Designing an antibody Fv against a DUF5611 domain-containing protein

The target, a DUF5611 domain-containing protein from Thermoplasmatales: MVRDYPVKRNFKTDLETLLSKCRTYDPEANARDGHIFMSVPGLKRIEIYAEGKKIFVTTETDTGYREPEKTVKIYNALIEDLTGYSAKERKKMLTK

The starting Fv, numbered sequentially along each chain: VH: QVQLVQSGAEVKKPGSSVKVSCKASGYDFDLEVINWVRQAPGQGLEWMGRVDGFFIETDYAEKFKKRVTITADKSTSTAYMELSSLRSEDTAVYYCARYLAFGRSLDYWGQGTLVTVSS VL: EIVLTQSPDFQSVTPKEKVTITCSANSAVEKIYWYQQKPDQSPKLWVHGNTDLESGVPSRFSGSGSGTDFTLTINSLEAEDAATYYCHHEDESSQTFGGGTKVEIK

Structure prediction before any mutation:
Amino acid sequence: MVRDYPVKRNFKTDLETLLSKCRTYDPEANARDGHIFMSVPGLKRIEIYAEGKKIFVTTETDTGYREPEKTVKIYNALIEDLTGYSAKERKKMLTK
Amino acid sequence: QVQLVQSGAEVKKPGSSVKVSCKASGYDFDLEVINWVRQAPGQGLEWMGRVDGFFIETDYAEKFKKRVTITADKSTSTAYMELSSLRSEDTAVYYCARYLAFGRSLDYWGQGTLVTVSS
Amino acid sequence: EIVLTQSPDFQSVTPKEKVTITCSANSAVEKIYWYQQKPDQSPKLWVHGNTDLESGVPSRFSGSGSGTDFTLTINSLEAEDAATYYCHHEDESSQTFGGGTKVEIK
Repeated sequence: MVRDYPVKRNFKTDLETLLSKCRTYDPEANARDGHIFMSVPGLKRIEIYAEGKKIFVTTETDTGYREPEKTVKIYNALIEDLTGYSAKERKKMLTK
Repeated sequence: QVQLVQSGAEVKKPGSSVKVSCKASGYDFDLEVINWVRQAPGQGLEWMGRVDGFFIETDYAEKFKKRVTITADKSTSTAYMELSSLRSEDTAVYYCARYLAFGRSLDYWGQGTLVTVSS
Repeated sequence: EIVLTQSPDFQSVTPKEKVTITCSANSAVEKIYWYQQKPDQSPKLWVHGNTDLESGVPSRFSGSGSGTDFTLTINSLEAEDAATYYCHHEDESSQTFGGGTKVEIK
């Protein structure tokens, strides 16, 4: 399932900028055909690309991972770093 | 600490609807995925659907898709399951159970709600 | 759609003897979970991710298997182990339970 997230007006969405940020979470993050591929504890695959003022994110959960609270924190931090919006801000946008 | 408390038993007539509540406490409701699982007398567990507080998504089992509505009220940390067009075969104990976002094990369960459908 | 088939449906077993419960998937899955349910109680998560016992689960329990075939074993049955055991699969696209295996003391 692909999920989309709006990006703040003053945040860059070019591949190099996004990849640099992703590499703070997974030093092995790499790009192929304009899409970023990475993993973090609890998510064995994350695929990210930008189109316009949105990023598009696909995840594959590591169902055997025992610490989903850590995975939640990492995921929220990653999306905030890429978009400039916190998890609370993003949820507020959806419920208006 | 984590607790799921369900509404009380109900007796319903065929053709009516039932709405069961599940109040979550002891954690952050915005990070919880509330699942609904039913069990007919002497039978196994049957997944009905879920409401995801993290991604703000709802998914239904194909069997129930046309008759079930699952909702959540963030302000009261309560999930609801409504089953319409009730039949005698819908007589069951209805459980809510949760996993955390990016978890997949149903680690906390409600006490169950008996719904009896009889004419 | 993943289908989990448990076997046997029912076992009556002499105390201290070994219990074996199987869960077979119609196509390969990475992880399954086991739940214990006693009469008039909610199910409890018992084994996480094929083999990982939940806190408080006695060491006489073990989970094993991969691919399509998974097993829950009780090495030496105790009276408190009489219950129904369910296997469970969940991923982004499907969620399903096995039909259950009822274990009784003979």

Every structure and outcome here is a computer prediction, not a laboratory measurement.

1. Heavy Leu31, in CDR-H1, only grazes the target's Val72. Which direction does predicted binding move with heavy L31I? Upward, and the mutation is kept. Ile31 packs against Val72, perhaps because branching nearer the backbone brings its nonpolar surface within reach.

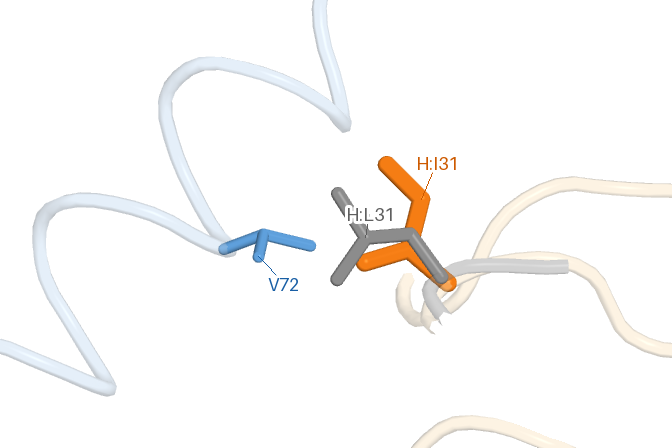
Heavy L31I beside the target's Val72, with the old side chain gray, the new one orange and target residues blue. Here and below, any dashes link polar atoms that lie close in one sampled model; the text goes by what most predictions agree on, which may be fewer bonds.

2. Heavy Ile56 (CDR-H2) rests on the target's Leu94, and heavy Arg104 (CDR-H3) on its Thr61 and Thr63. How do I56D and R104Y look for binding? Promising: predicted binding improves, and both carry forward. Asp56 forms a salt bridge with the target's Lys91, while Tyr104 covers the same threonines. The new charge pair plausibly helps, though neither mutation is tested alone.

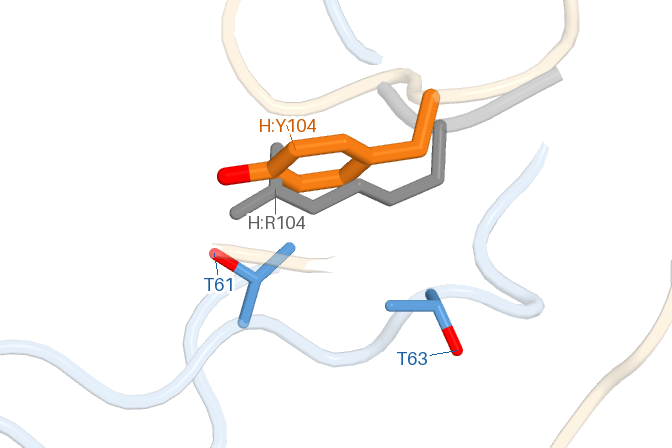
Heavy R104Y with the target's Thr61 and Thr63.

3. Heavy Phe55 lies against the target's Arg3 and Tyr75, heavy Asp56 pairs with its Lys91, and heavy Tyr104 covers its Thr61 and Thr63. Is the F55W, D56S, Y104S candidate predicted to bind more strongly? No, it appears to bind far more weakly and is dropped. It cannot be placed reliably on the target, so any explanation is tentative, but serines can replace neither the charge nor the ring.

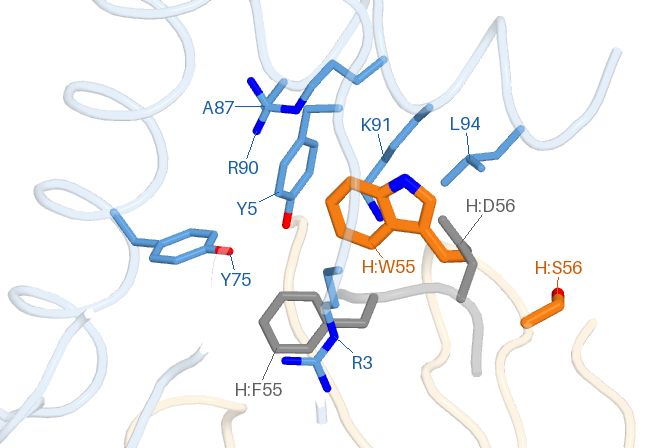
Heavy F55W and D56S laid onto the earlier design's pose, near the target's Arg3, Tyr75, Lys91 and Leu94.

4. The backbone of heavy Gly53 hydrogen-bonds to the target's Lys91, heavy Leu100 sits on its Pro68, and light Glu92 hydrogen-bonds to its Thr61. If we swap in heavy G53Y and L100P with light E92G, does the binder hold on any differently? Yes, its predicted hold weakens sharply, and the candidate is discarded. Pro100 still meets Pro68, but Tyr53 and Gly92 make no lasting contact, and salt bridges from heavy Asp56 and light Glu54 disappear. These scattered polar losses probably add up.

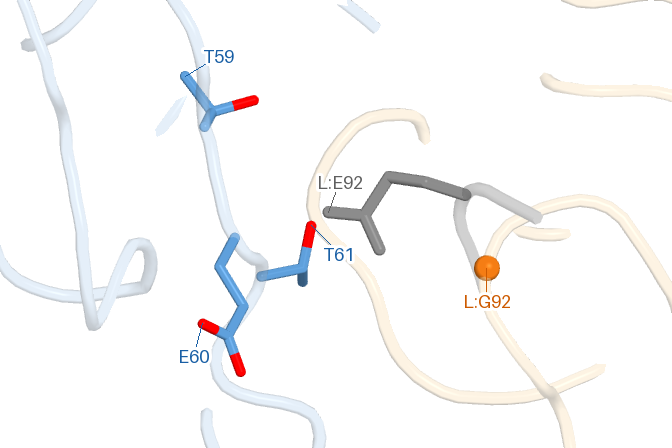
Light E92G with the target's Thr59, Glu60 and Thr61.

5. Light Lys31 (CDR-L1) leans on the target's Thr63 and Gly64, while light Glu90 (CDR-L3) just brushes Thr63. If you tried K31A and E90A, what would you anticipate for binding? The prediction is an improvement, making this the best design so far. Ala31 stays on Thr63, Ala90 remains peripheral, and light Glu92 gains contact with the target's Glu60. Shedding charges that lack salt-bridge partners on the target may make this surface easier to bury.

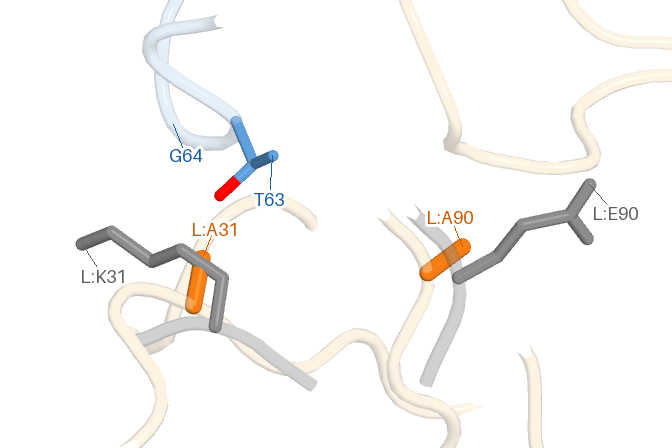
Light K31A and E90A near the target's Thr63 and Gly64.

6. Heavy Glu57 touches the target's Met1 and pairs with its Arg3, heavy Tyr104 covers its Thr61 and Thr63, and light Tyr33 hydrogen-bonds to the Thr63 backbone. Which way does predicted binding move with heavy E57T and Y104V plus light Y33A? Downward, so none is kept. Thr57 hardly reaches Arg3, Val104 retains only Thr63, and Ala33 loses touch. Light Glu54 also lets go of the target's Arg66. The shorter side chains seem to give up too much collectively.

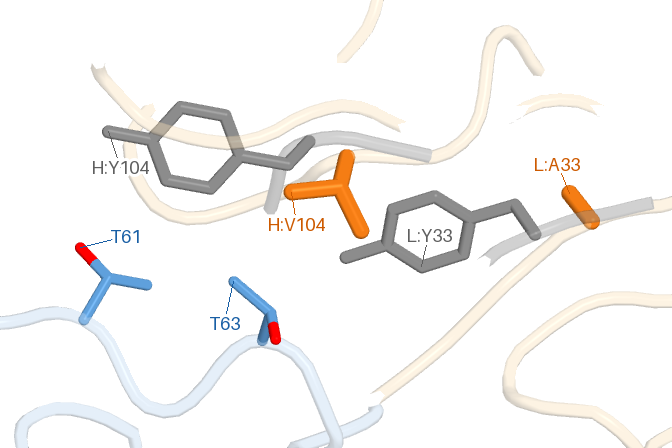
Heavy Y104V and light Y33A with the target's Thr61 and Thr63.

7. Light Glu30 forms a salt bridge with the target's Lys44, close to the like charge of its Asp62, and light Asp52 skims its Arg66. How do E30D and D52G look? Unremarkable, with predicted binding about the same, so the best design so far stands. The shorter Asp30 preserves the bridge, and Asp52 apparently has little contact to lose.

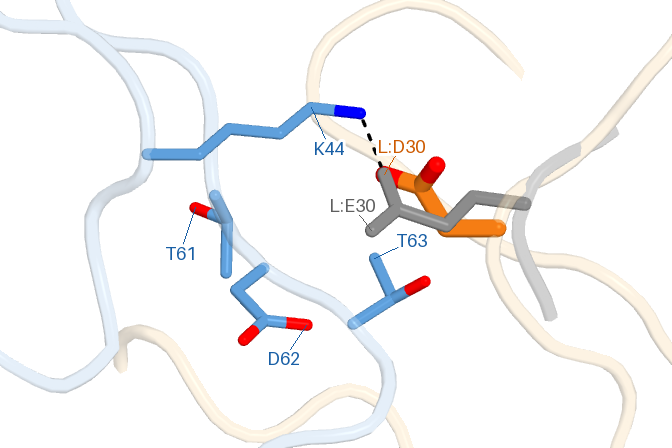
Light E30D among the target's Lys44, Thr61, Asp62 and Thr63.

8. Heavy Asp30 lies at the edge of the target's Lys91, and light His48, a framework residue, packs against its Gly64 and Arg66. Is the heavy D30R, light H48D candidate predicted to bind more strongly? No, far more weakly, and it is set aside. Arg30 finds no stable partner, and Asp48 only brushes Thr63 and Arg66. A positive charge near Lys91 may be unwelcome, and the acid does not replace histidine's packing.

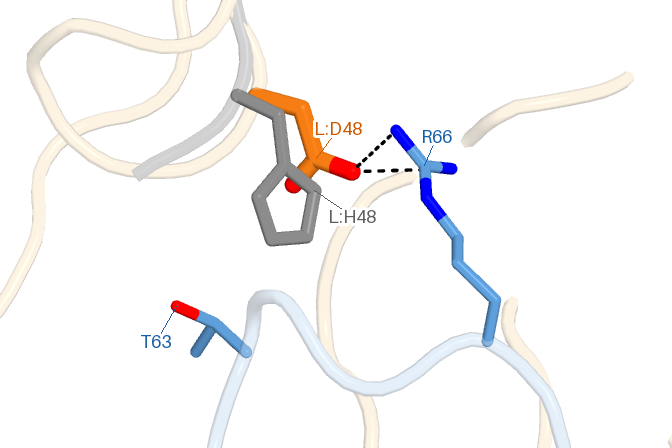
Light H48D near the target's Thr63 and Arg66, with the old binder laid onto the new pose.

9. Light Ala31 touches the target's Thr63, and light Glu54 pairs with its Arg66. If we swap in A31N and E54D, does the binder hold on any differently? Not really; the predicted hold is much as before, and neither is adopted. Asn31 adds a hydrogen bond to Thr63, while Asp54 falls short of Arg66. Gain and loss may cancel.

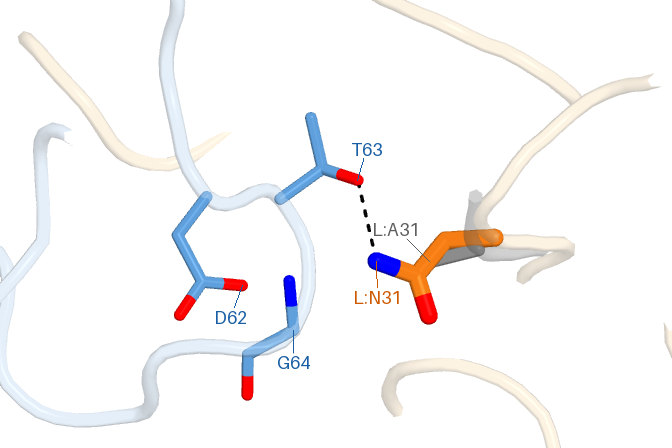
Light A31N beside the target's Asp62, Thr63 and Gly64.

10. Heavy Phe102, in CDR-H3, nestles among the target's Leu43, Thr71, Val72 and Tyr75, while light His48 meets its Gly64 and Arg66. What would you anticipate from heavy F102E with light H48E? A steep predicted decline, which rules the pair out. No dependable binding pose emerges. Burying a carboxylate in a largely nonpolar site is a likely cost, although H48E may contribute.

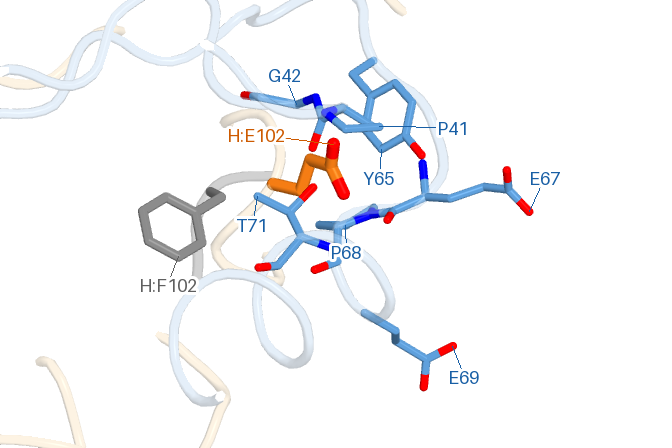
Heavy F102E laid onto the earlier design's pose, near the target's Tyr65, Pro68, Glu69 and Thr71.

11. Heavy Phe55 spans the target's Arg3 and Tyr75, and heavy Leu100 rests on its Pro68. Which direction does predicted binding move with F55L and L100Y? Far downward, and both are left behind. Tyr100 extends to the target's Glu69 and Val72, but Leu55, despite a backbone hydrogen bond to Arg3, loses Tyr75. The heavy Glu57 salt bridge and Gly53 hydrogen bond also go, suggesting that CDR-H2 sits less well.

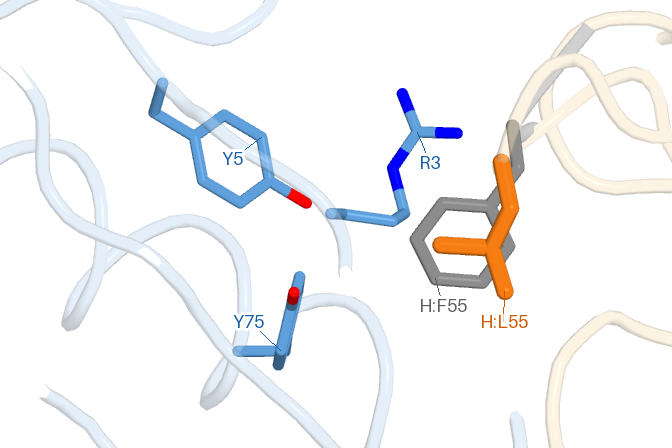
Heavy F55L with the target's Arg3, Tyr5 and Tyr75.

12. Heavy Ile31 now only grazes the target's Val72, heavy Phe54 lies across its Val72, Tyr75 and Asn76, and light Asp91 skims its Thr63. How do heavy I31L and F54Y with light D91N look? Neutral: predicted binding hardly shifts, and the best design so far stays. Tyr54 keeps the ring's packing and hydrogen-bonds to Asn76, while the other two remain marginal. Any gain may be offset by undoing the earlier L31I.

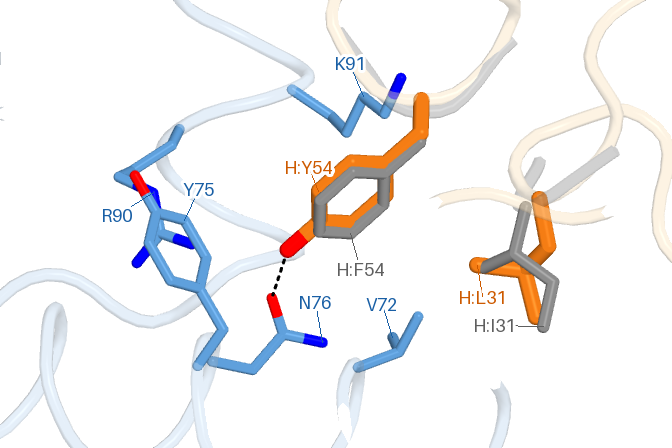
Heavy F54Y and I31L near the target's Val72, Tyr75, Asn76 and Lys91.

13. Heavy Leu100 contacts the target's Pro68, light Glu30 pairs with its Lys44, and light Ala31 touches its Thr63. Is heavy L100R with light E30Q and A31K predicted to bind more strongly? No, much more weakly, so it goes no further. Its position on the target is uncertain. Every mutation shifts the charge toward positive, which may suit a surface bearing Lys44 and Arg66 poorly.

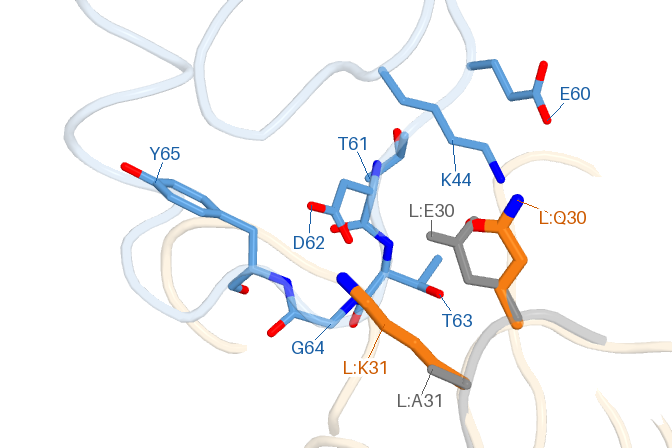
Light E30Q and A31K laid onto the earlier design's pose, near the target's Lys44, Asp62 and Thr63.

14. Heavy Tyr27 just reaches the target's Glu69, and heavy Leu100 sits on its Pro68. If we swap in Y27H and L100M, does the hold change? Not appreciably in the prediction, and neither is retained. His27 drifts out of contact, while Met100 lies on Pro68 and Glu69. A flexible nonpolar side chain seems a fair substitute for leucine.

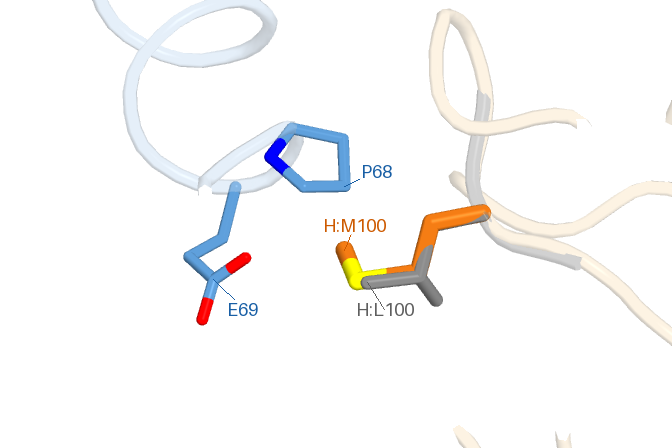
Heavy L100M with the target's Pro68 and Glu69.

15. Heavy Phe55 packs against the target's Arg3 and Tyr75, and heavy Gly103 brushes its Thr63 and Pro68. What would you anticipate from F55W and G103I? A large predicted decline, so both are dropped. Trp55 keeps the same partners and Ile103 meets the target's Arg66 and Pro68, but heavy Phe54 slips off its Asn76 and light Tyr33 loses its hydrogen bond. The added bulk may displace neighbors, though the contacts do not fully explain so large a fall.

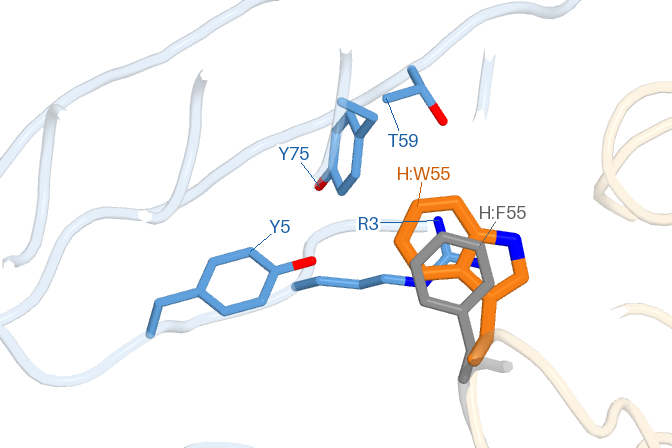
Heavy F55W among the target's Arg3, Tyr5, Thr59 and Tyr75.

16. Heavy Gly53 hydrogen-bonds through its backbone to the target's Lys91, heavy Gly103 skims its Thr63 and Pro68, and light Glu30 pairs with its Lys44. Which way does predicted binding move with heavy G53L and G103S plus light E30D? Upward, and all three are kept. Leu53 and Asp30 preserve those polar links, and Ser103 settles against Pro68, although light Tyr33 loses its hydrogen bond. Replacing glycines may steady the loops, and E30D appeared earlier in a neutral pair, but no mutation is isolated.

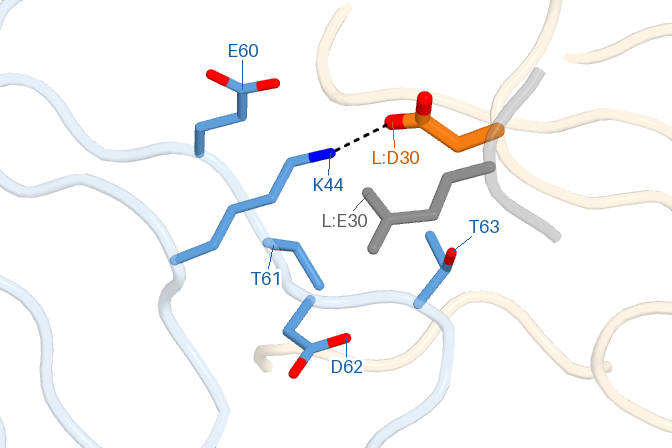
Light E30D with the target's Lys44, Glu60, Asp62 and Thr63.

Candidate 16 is the best overall, with a confidently modelled interface and far better predicted binding than the start. It carries heavy L31I, G53L, I56D, G103S and R104Y, and light E30D, K31A and E90A.

Its sequence: VH: QVQLVQSGAEVKKPGSSVKVSCKASGYDFDIEVINWVRQAPGQGLEWMGRVDLFFDETDYAEKFKKRVTITADKSTSTAYMELSSLRSEDTAVYYCARYLAFSYSLDYWGQGTLVTVSS VL: EIVLTQSPDFQSVTPKEKVTITCSANSAVDAIYWYQQKPDQSPKLWVHGNTDLESGVPSRFSGSGSGTDFTLTINSLEAEDAATYYCHHADESSQTFGGGTKVEIK

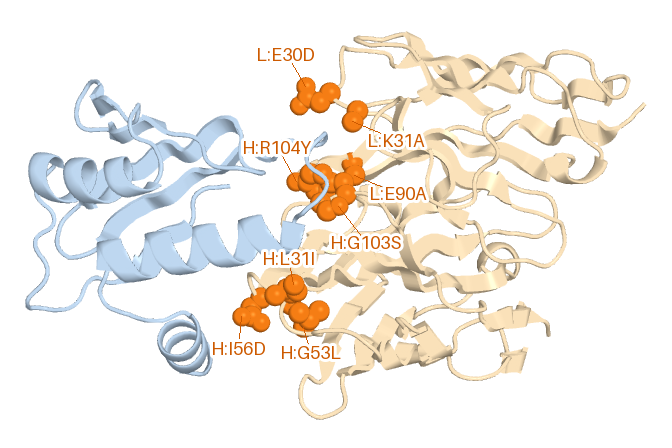
The final complex, with the target pale blue, the binder pale orange and side chains that differ from the start as orange spheres.

What does this target want from a binder? The predictions favor nonpolar packing along its helix from Pro68 to Asn76: phenylalanine at heavy 55 and 102, phenylalanine or tyrosine at heavy 54, isoleucine at heavy 31, and leucine or methionine at heavy 100. Around that patch they favor acids facing the target's basic residues, with heavy 56 at Lys91, heavy 57 at Arg3, light 30 at Lys44, and light 52 and 54 at Arg66. Near the target's Thr61 and Thr63, the best design uses tyrosine at heavy 104, glutamate at light 92 and a small neutral residue at light 31.

The warnings are less certain, since they come from combined mutations. The predictions disfavor resizing heavy Phe55, charging heavy 100 or 102, putting an acid at light 48, adding positive charge near the target's lysines, and trimming several contacting side chains at once. Added bulk needs judging site by site: the best design accommodates leucine at heavy 53 and serine at heavy 103, whereas candidates with tyrosine or isoleucine, respectively, are predicted to fare much worse.